The target is FAD assembly factor SdhE from Candidatus Pelagibacterales, or possibly one domain of it.

Target sequence: MTNKEILKKQIIYRATHRGTKEMDILLGNFVKKYIEKFNDNELQDLEKLLFIEDEIIYNWYFKKNLSNEISNTKVSIMLKNFML

Starting binder: HESFAQLMSQYIPKEKRAEMARRIEALGKQLEKGYSDEQGKAGVRELMRSYQAARKRDGELTFRPMRKLVRKAFPKAEDVQTAAAVIRLAALQ

Backbone model:
């Protein structure tokens, strides 16, 4: 198994093992839709995004709050615009 | 069409309204496999009415109140479908 395939499995696991079923489904569906389309830099950006706490992601995604902890990357912009 | 499109216009930017309305209507068709198309549409209308009333009464809702509204409107829906509906309601706030 390559380092890239190991990273993808870790990303899928982290996206689907959150604190609420709703966050599991939101983040899990985003990851499953796009993970095979991301290059290595985008996968690293996605990993960093998924280390952020659910409360911070929730406020940023649902309440449209700006967050100093969430960088404006292609990946984070795609998540912010993702409609389940 | 009487209420659903009007409810959606309260929450969604004009350019995104048709897409989100379509997703919410399709949600009714998918929430419970045993529901007819008309039952699904009726469930979505009741859900949106109760959601709007709850928003007016309580302001912004967390996941748990929204989950209760979905389960009341679609009591036979599976947990995954209920959670997906809650996410869509949260996105409307």

All structures and effects on binding described here were computed by a structure prediction model, so they are plausible estimates rather than measurements.

## Mutant 1: E19K/R23H/E60D/L61E

In the starting design, the first baseline, R23 of helix 2 lay against target M83, which E19 only grazed. In a binder loop, E60 formed a salt bridge with target K63 and L61 brushed target Y58.

Predicted binding was far weaker, and the model could not place the mutant reliably. The shorter aspartate may have fallen short of K63, or histidine may have covered M83 poorly, but no single mutation could be blamed.

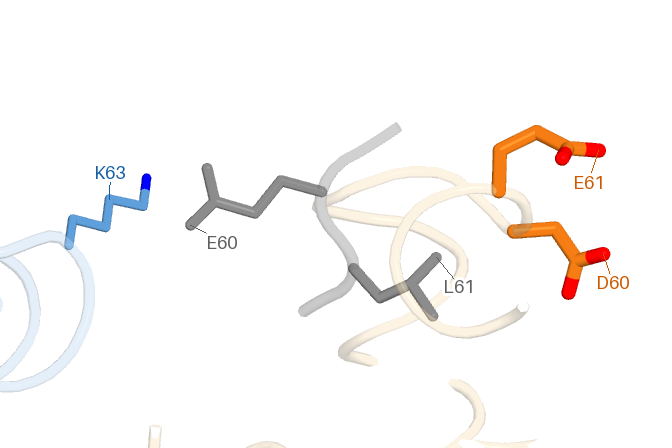
E60D and L61E near target K63, laid onto the baseline pose, with old side chains gray, new ones orange and target residues blue. Here and below, any dashes link polar atoms that lie close in one sampled model; the text counts only contacts that most of the models share.

## Mutant 2: M20I/V80Y/A83I/V86N

On binder helix 5, A83 rested against target E22 and I25, V86 met E22, and V80 skimmed I25. M20, in helix 2, had no lasting contact with the target.

The result was a large predicted loss, with no trustworthy complex. Isoleucine may have crowded the space that suited A83, and polar asparagine may have been a poor substitute for V86.

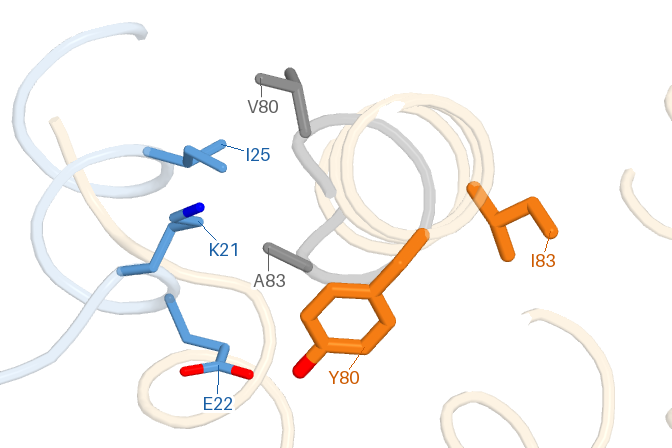
A83I and V80Y, overlaid on the baseline pose, with target K21, E22 and I25.

## Mutant 3: V86A

This mutation trimmed the helix 5 valine that leaned on target E22.

By the model, the mutant was much less likely to bind, and its position on the target was uncertain. Although glutamate ends in a charge, its stem is nonpolar, and alanine was probably too short to cover it as valine had.

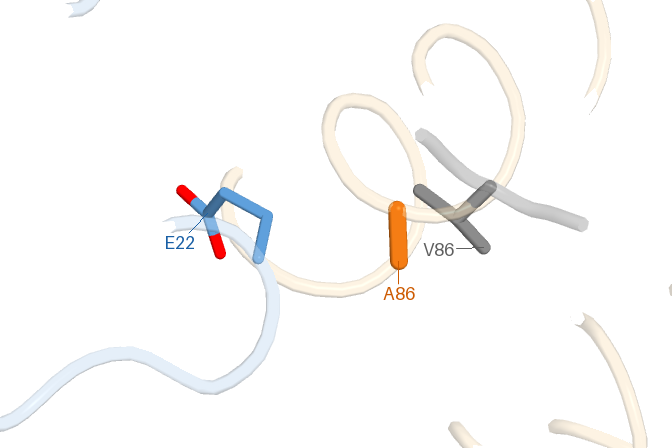
V86A beside target E22.

## Mutant 4: E2Q/V44M/R88F/L89G

Of these binder residues, only R88 in helix 5 engaged the target, through a hydrogen bond to the backbone of L84. E2 lay near the N-terminus, V44 in helix 3 and L89 in helix 5.

The mutant was a far poorer predicted binder and had no dependable pose. Phenylalanine could not supply the hydrogen bond, but the trouble may instead have been internal, since glycine tends to destabilize helices and methionine could have disturbed the fold.

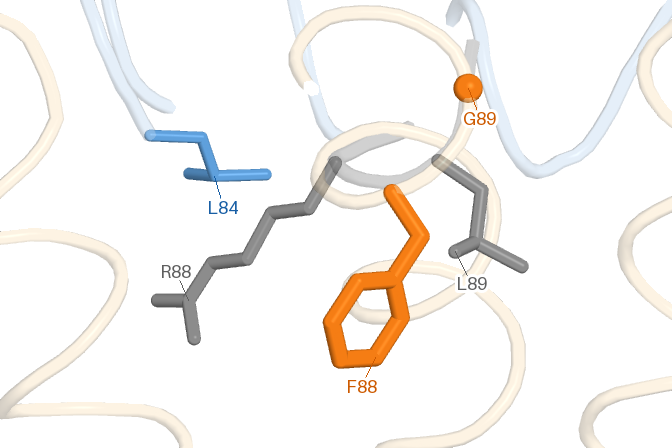
R88F and L89G, overlaid on the baseline pose, with target L84.

## Mutant 5: I87Q/R88Y

Binder I87 reached from helix 5 into a mostly hydrophobic patch of target E22, I25, L26, F62 and L84. Its neighbor R88 was hydrogen-bonded to the target L84 backbone.

Predicted binding weakened sharply, leaving no credible arrangement of the chains. Burying a long polar glutamine in that patch may have been costly, though its effect could not be separated from that of R88Y.

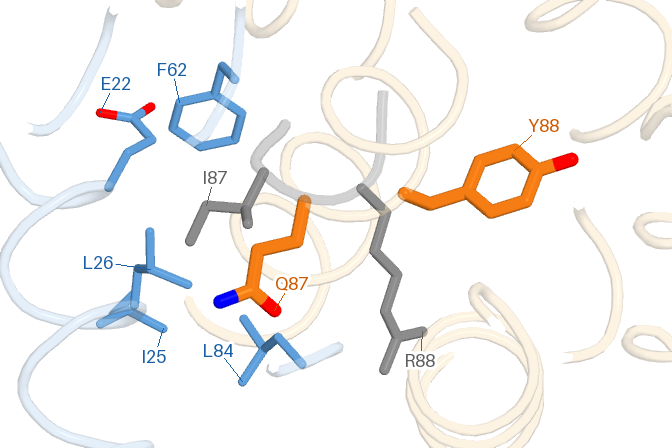
I87Q and R88Y, overlaid on the baseline pose, with target E22, I25, L26, F62 and L84.

## Mutant 6: E78S/A85M

Neither binder E78, in the loop before helix 5, nor A85, within that helix, touched the target consistently.

The pair brought a predicted gain and became the baseline. The new residues also stayed clear of the target, and the only added interaction was a normally unfavorable approach of binder R23 to the like-charged target K64. The contacts did not explain the gain, though better support for helix 5 was one possibility.

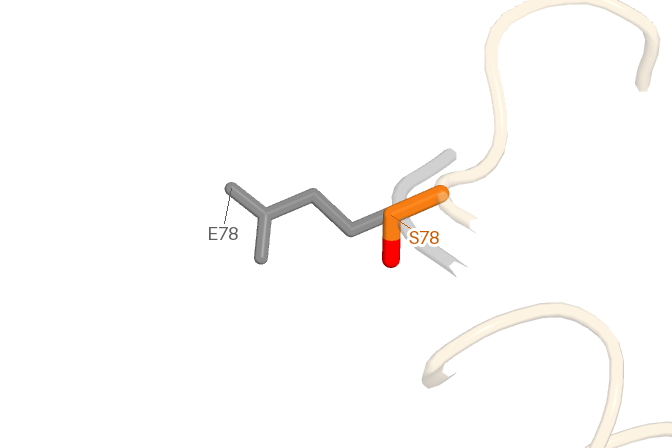
E78S, with no target residue close enough to be drawn.

## Mutant 7: F63M

The ring of F63, on binder helix 4, nestled among target T20, E22, M23, Y58 and F62.

With methionine there, predicted binding was much weaker. The new side chain kept E22, Y58 and F62 but lost T20 and M23. Elsewhere, binder R67 settled against target E22, and binder R23 drew away from target K64. Hydrophobicity alone seemed insufficient, as a slender, flexible chain probably could not fill the site like a broad aromatic ring.

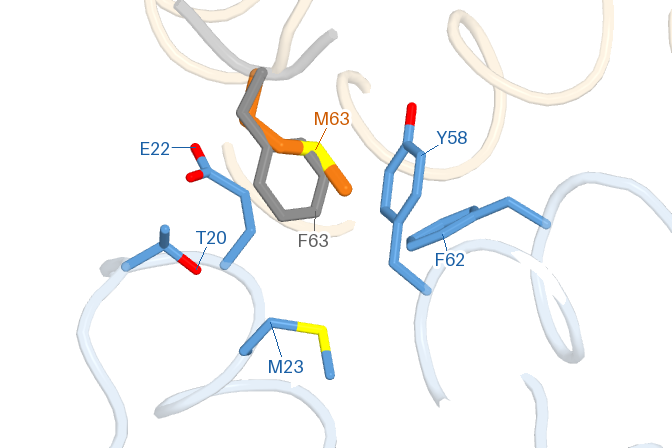
F63M among target T20, E22, M23, Y58 and F62.

## Mutant 8: Q6E

Binder Q6 sat in helix 1 and made no persistent target contact.

The model rated this mutant more likely to bind, and it was carried forward as the baseline. E6 made no such contact either, so the cause was presumably indirect. A negative charge near the start of a helix often stabilizes it.

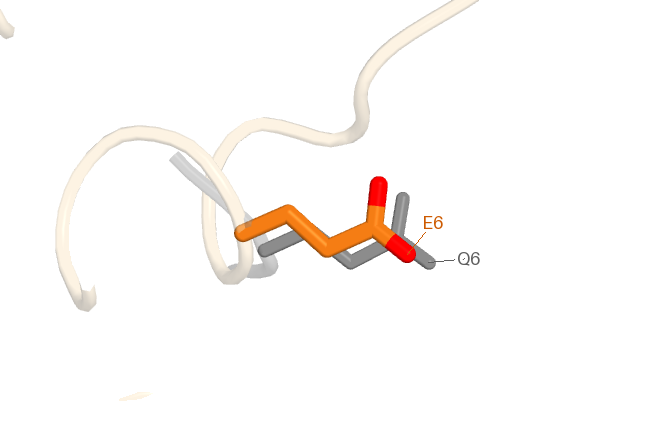
Q6E, with no target residue within drawing range.

## Mutant 9: V86A

V86A was tested again, now alongside Q6E/E78S/A85M. The binder's valine still lay against target E22.

A large predicted loss followed, and again the complex could not be modelled with confidence. The same result in two backgrounds supported the inference that covering E22 took more bulk than alanine offered.

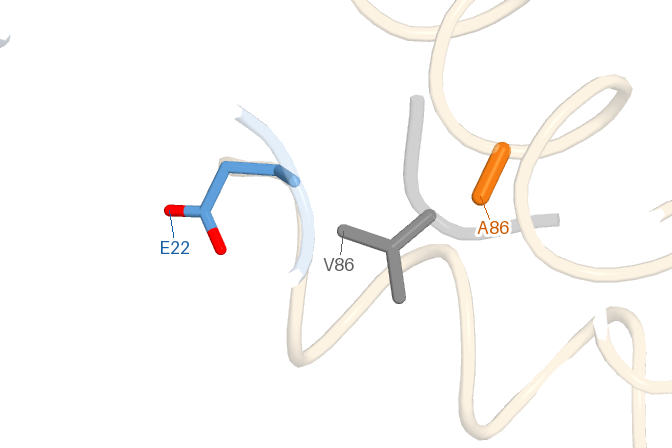
V86A and target E22.

## Mutant 10: E2Q/S50A/I87T/R88F

Binder I87 touched target E22, I25, L26, F62 and L84, while R88 rested on L84 and hydrogen-bonded to its backbone. E2 and the helix 3 residue S50 had no regular target partners.

Predicted binding was stronger, making this the new baseline. T87 retained only target F62, F88 had no stable contact, and binder A83 lost a contact with target K21. Helix 2 engaged more, however, with R23 lying against target Y61 and Q30 against target L84. Binder R71 also neared the like-charged target K21.

A small shift toward helix 2, or the helix-favoring alanine at position 50, may have helped, but no mutation was isolated. Because E2Q and R88F were accommodated here, V44M and L89G became the likelier causes of the loss in mutant 4.

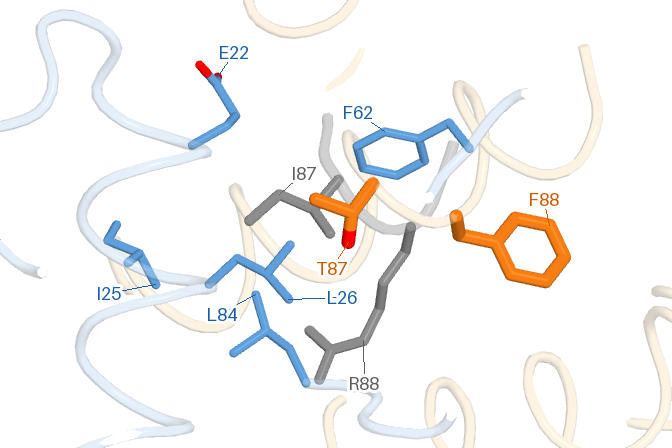
I87T and R88F with target E22, I25, L26, F62 and L84.

## Mutant 11: A83K/A84Y

Both binder alanines faced the target from helix 5, A83 against E22 and I25, and A84 against L84.

This was a much poorer predicted binder, for which no convincing pose emerged. The helix probably lay too close to the target to accept one or both large side chains. Mutant 2, which also enlarged A83, fitted that reading.

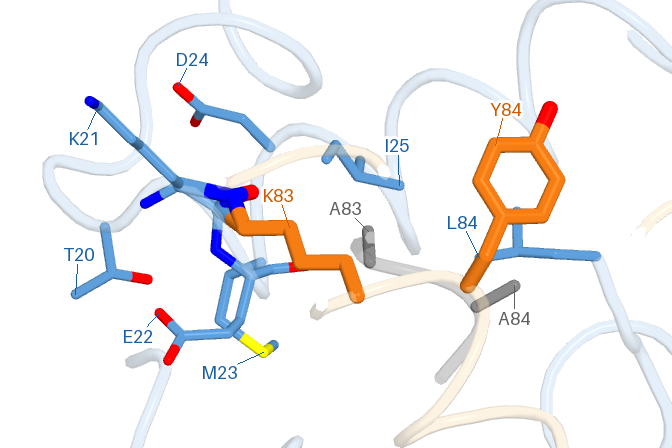
A83K and A84Y with target T20, K21, E22, M23, D24, I25 and L84.

## Mutant 12: R23I/F63K/A83V/A90W

Binder R23 hydrogen-bonded to target Y61 and lay along Y61 and M83. F63 filled its site among target T20, E22, M23, Y58 and F62. A83 met target E22 and I25, and A90, late in helix 5, met target F62.

The chance of binding fell steeply, by the model, and the docking was unresolved. Lysine in place of the aromatic anchor was a strong suspect, but the lost hydrogen bond and crowding at positions 83 and 90 could also have contributed.

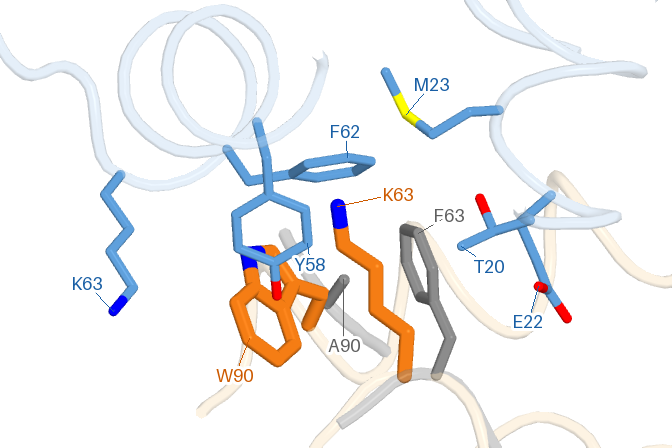
F63K and A90W, overlaid on the baseline pose, with target T20, E22, M23, Y58, F62 and K63.

## Mutant 13: R23K/E60A/A90L/A91L

Binder R23 engaged target Y61 and M83, and E60 paired with target K63. On helix 5, A90 touched target F62, which A91 only just reached.

The predicted loss was large. K23 kept M83 but gave up Y61 and its hydrogen bond, A60 had no salt bridge, and binder Q30 left target L84. L90 still met F62, and L91 reached both Y61 and F62. The added hydrophobic contact apparently did not repay the lost polar interactions, or the leucines themselves hindered the fit.

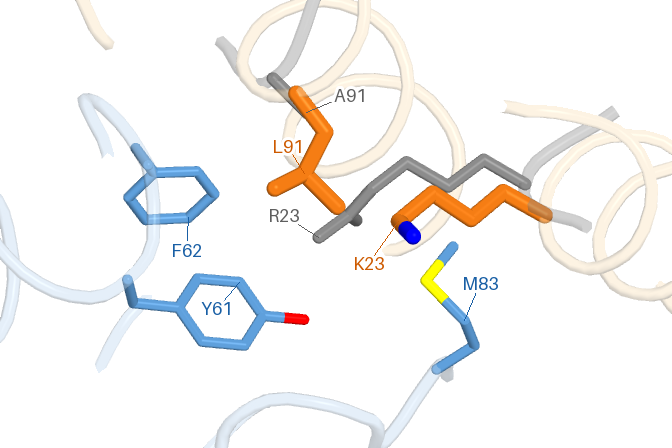
R23K and A91L with target Y61, F62 and M83.

## Mutant 14: E32R

This mutation reversed the charge of a binder helix 2 residue that had no sustained target contact.

Predicted binding was essentially unchanged, and the baseline was retained. R32 found no target partner either, which probably explained the tolerance. Binder Q30 lost target L84, suggesting that this contact mattered little.

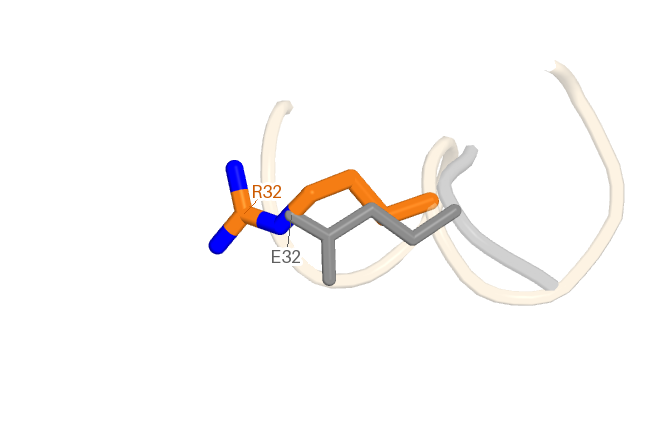
E32R, with no target residue near enough to show.

## Mutant 15: A26S

Binder A26, in helix 2, sat against target M83.

The mutant was about as likely to bind as the baseline, by the model, and was not adopted. Serine preserved the M83 contact, presumably because it is nearly as small as alanine. Binder Q30 parted from target L84, and binder A83 from target E22, at no evident cost.

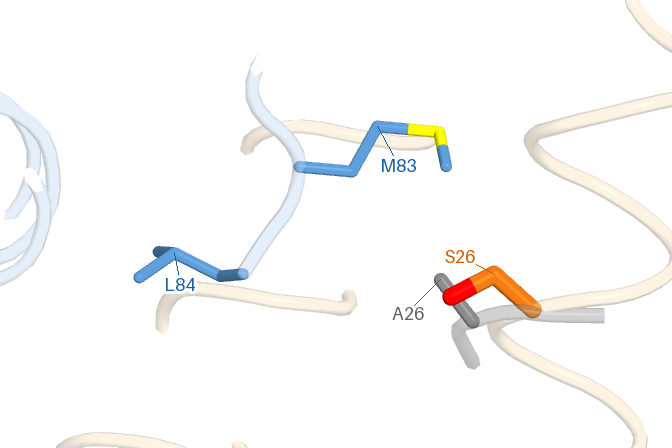
A26S with target M83 and L84.

## Mutant 16: T87F

Binder T87, in helix 5, touched only target F62.

Phenylalanine made a poorer predicted binder. It reached target E22, L26, F62 and L84, much as isoleucine had, but binder F63 lost target T20, and the Q30 and A83 contacts lost in mutant 15 disappeared again. The rigid ring may have wedged the chains slightly apart and unseated F63, so a wider reach did not mean a better fit.

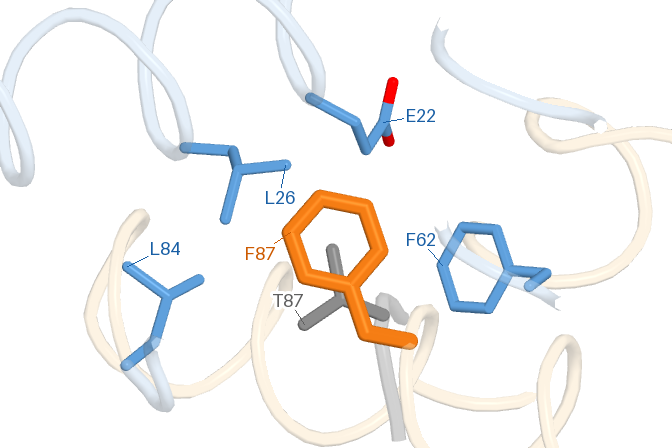
T87F with target E22, L26, F62 and L84.

## The best design

Mutant 10 was the best overall, carrying E2Q/Q6E/S50A/E78S/A85M/I87T/R88F. Its predicted binding was far stronger than that of the start, and its interface was modelled with confidence.

Final binder: HQSFAELMSQYIPKEKRAEMARRIEALGKQLEKGYSDEQGKAGVRELMRAYQAARKRDGELTFRPMRKLVRKAFPKASDVQTAAMVTFLAALQ

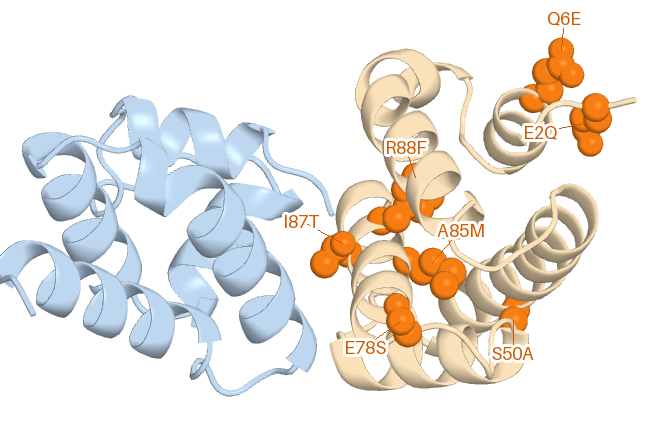
The final complex, with the target pale blue, the binder pale orange and side chains that differ from the start as orange spheres.

## What the predictions favored

The clearest preferences were for an aromatic ring at binder position 63, among target T20, E22, M23, Y58 and F62, and for valine over alanine at position 86, against target E22. Binder position 87 accepted isoleucine or threonine, both compact and branched, beside target F62. Small residues appeared to suit binder positions 26, 83, 84 and 90, though enlargements were tested only in groups.

Around this core, the best model paired binder E60 with target K63, binder R67 with target E22, and binder D79 with target K21. Binder R23 hydrogen-bonded to target Y61 and joined binder R22 and A26 against target M83. The individual worth of these polar interactions was untested, but every mutant that replaced R23 or E60 was a much poorer predicted binder.

The predictions thus argued against replacing the F63 ring, shrinking V86, crowding the target-facing side of helix 5, or trading polar partners for hydrophobic bulk. They favored preserving that close fit while exploring positions outside the interface, which every accepted mutant had changed.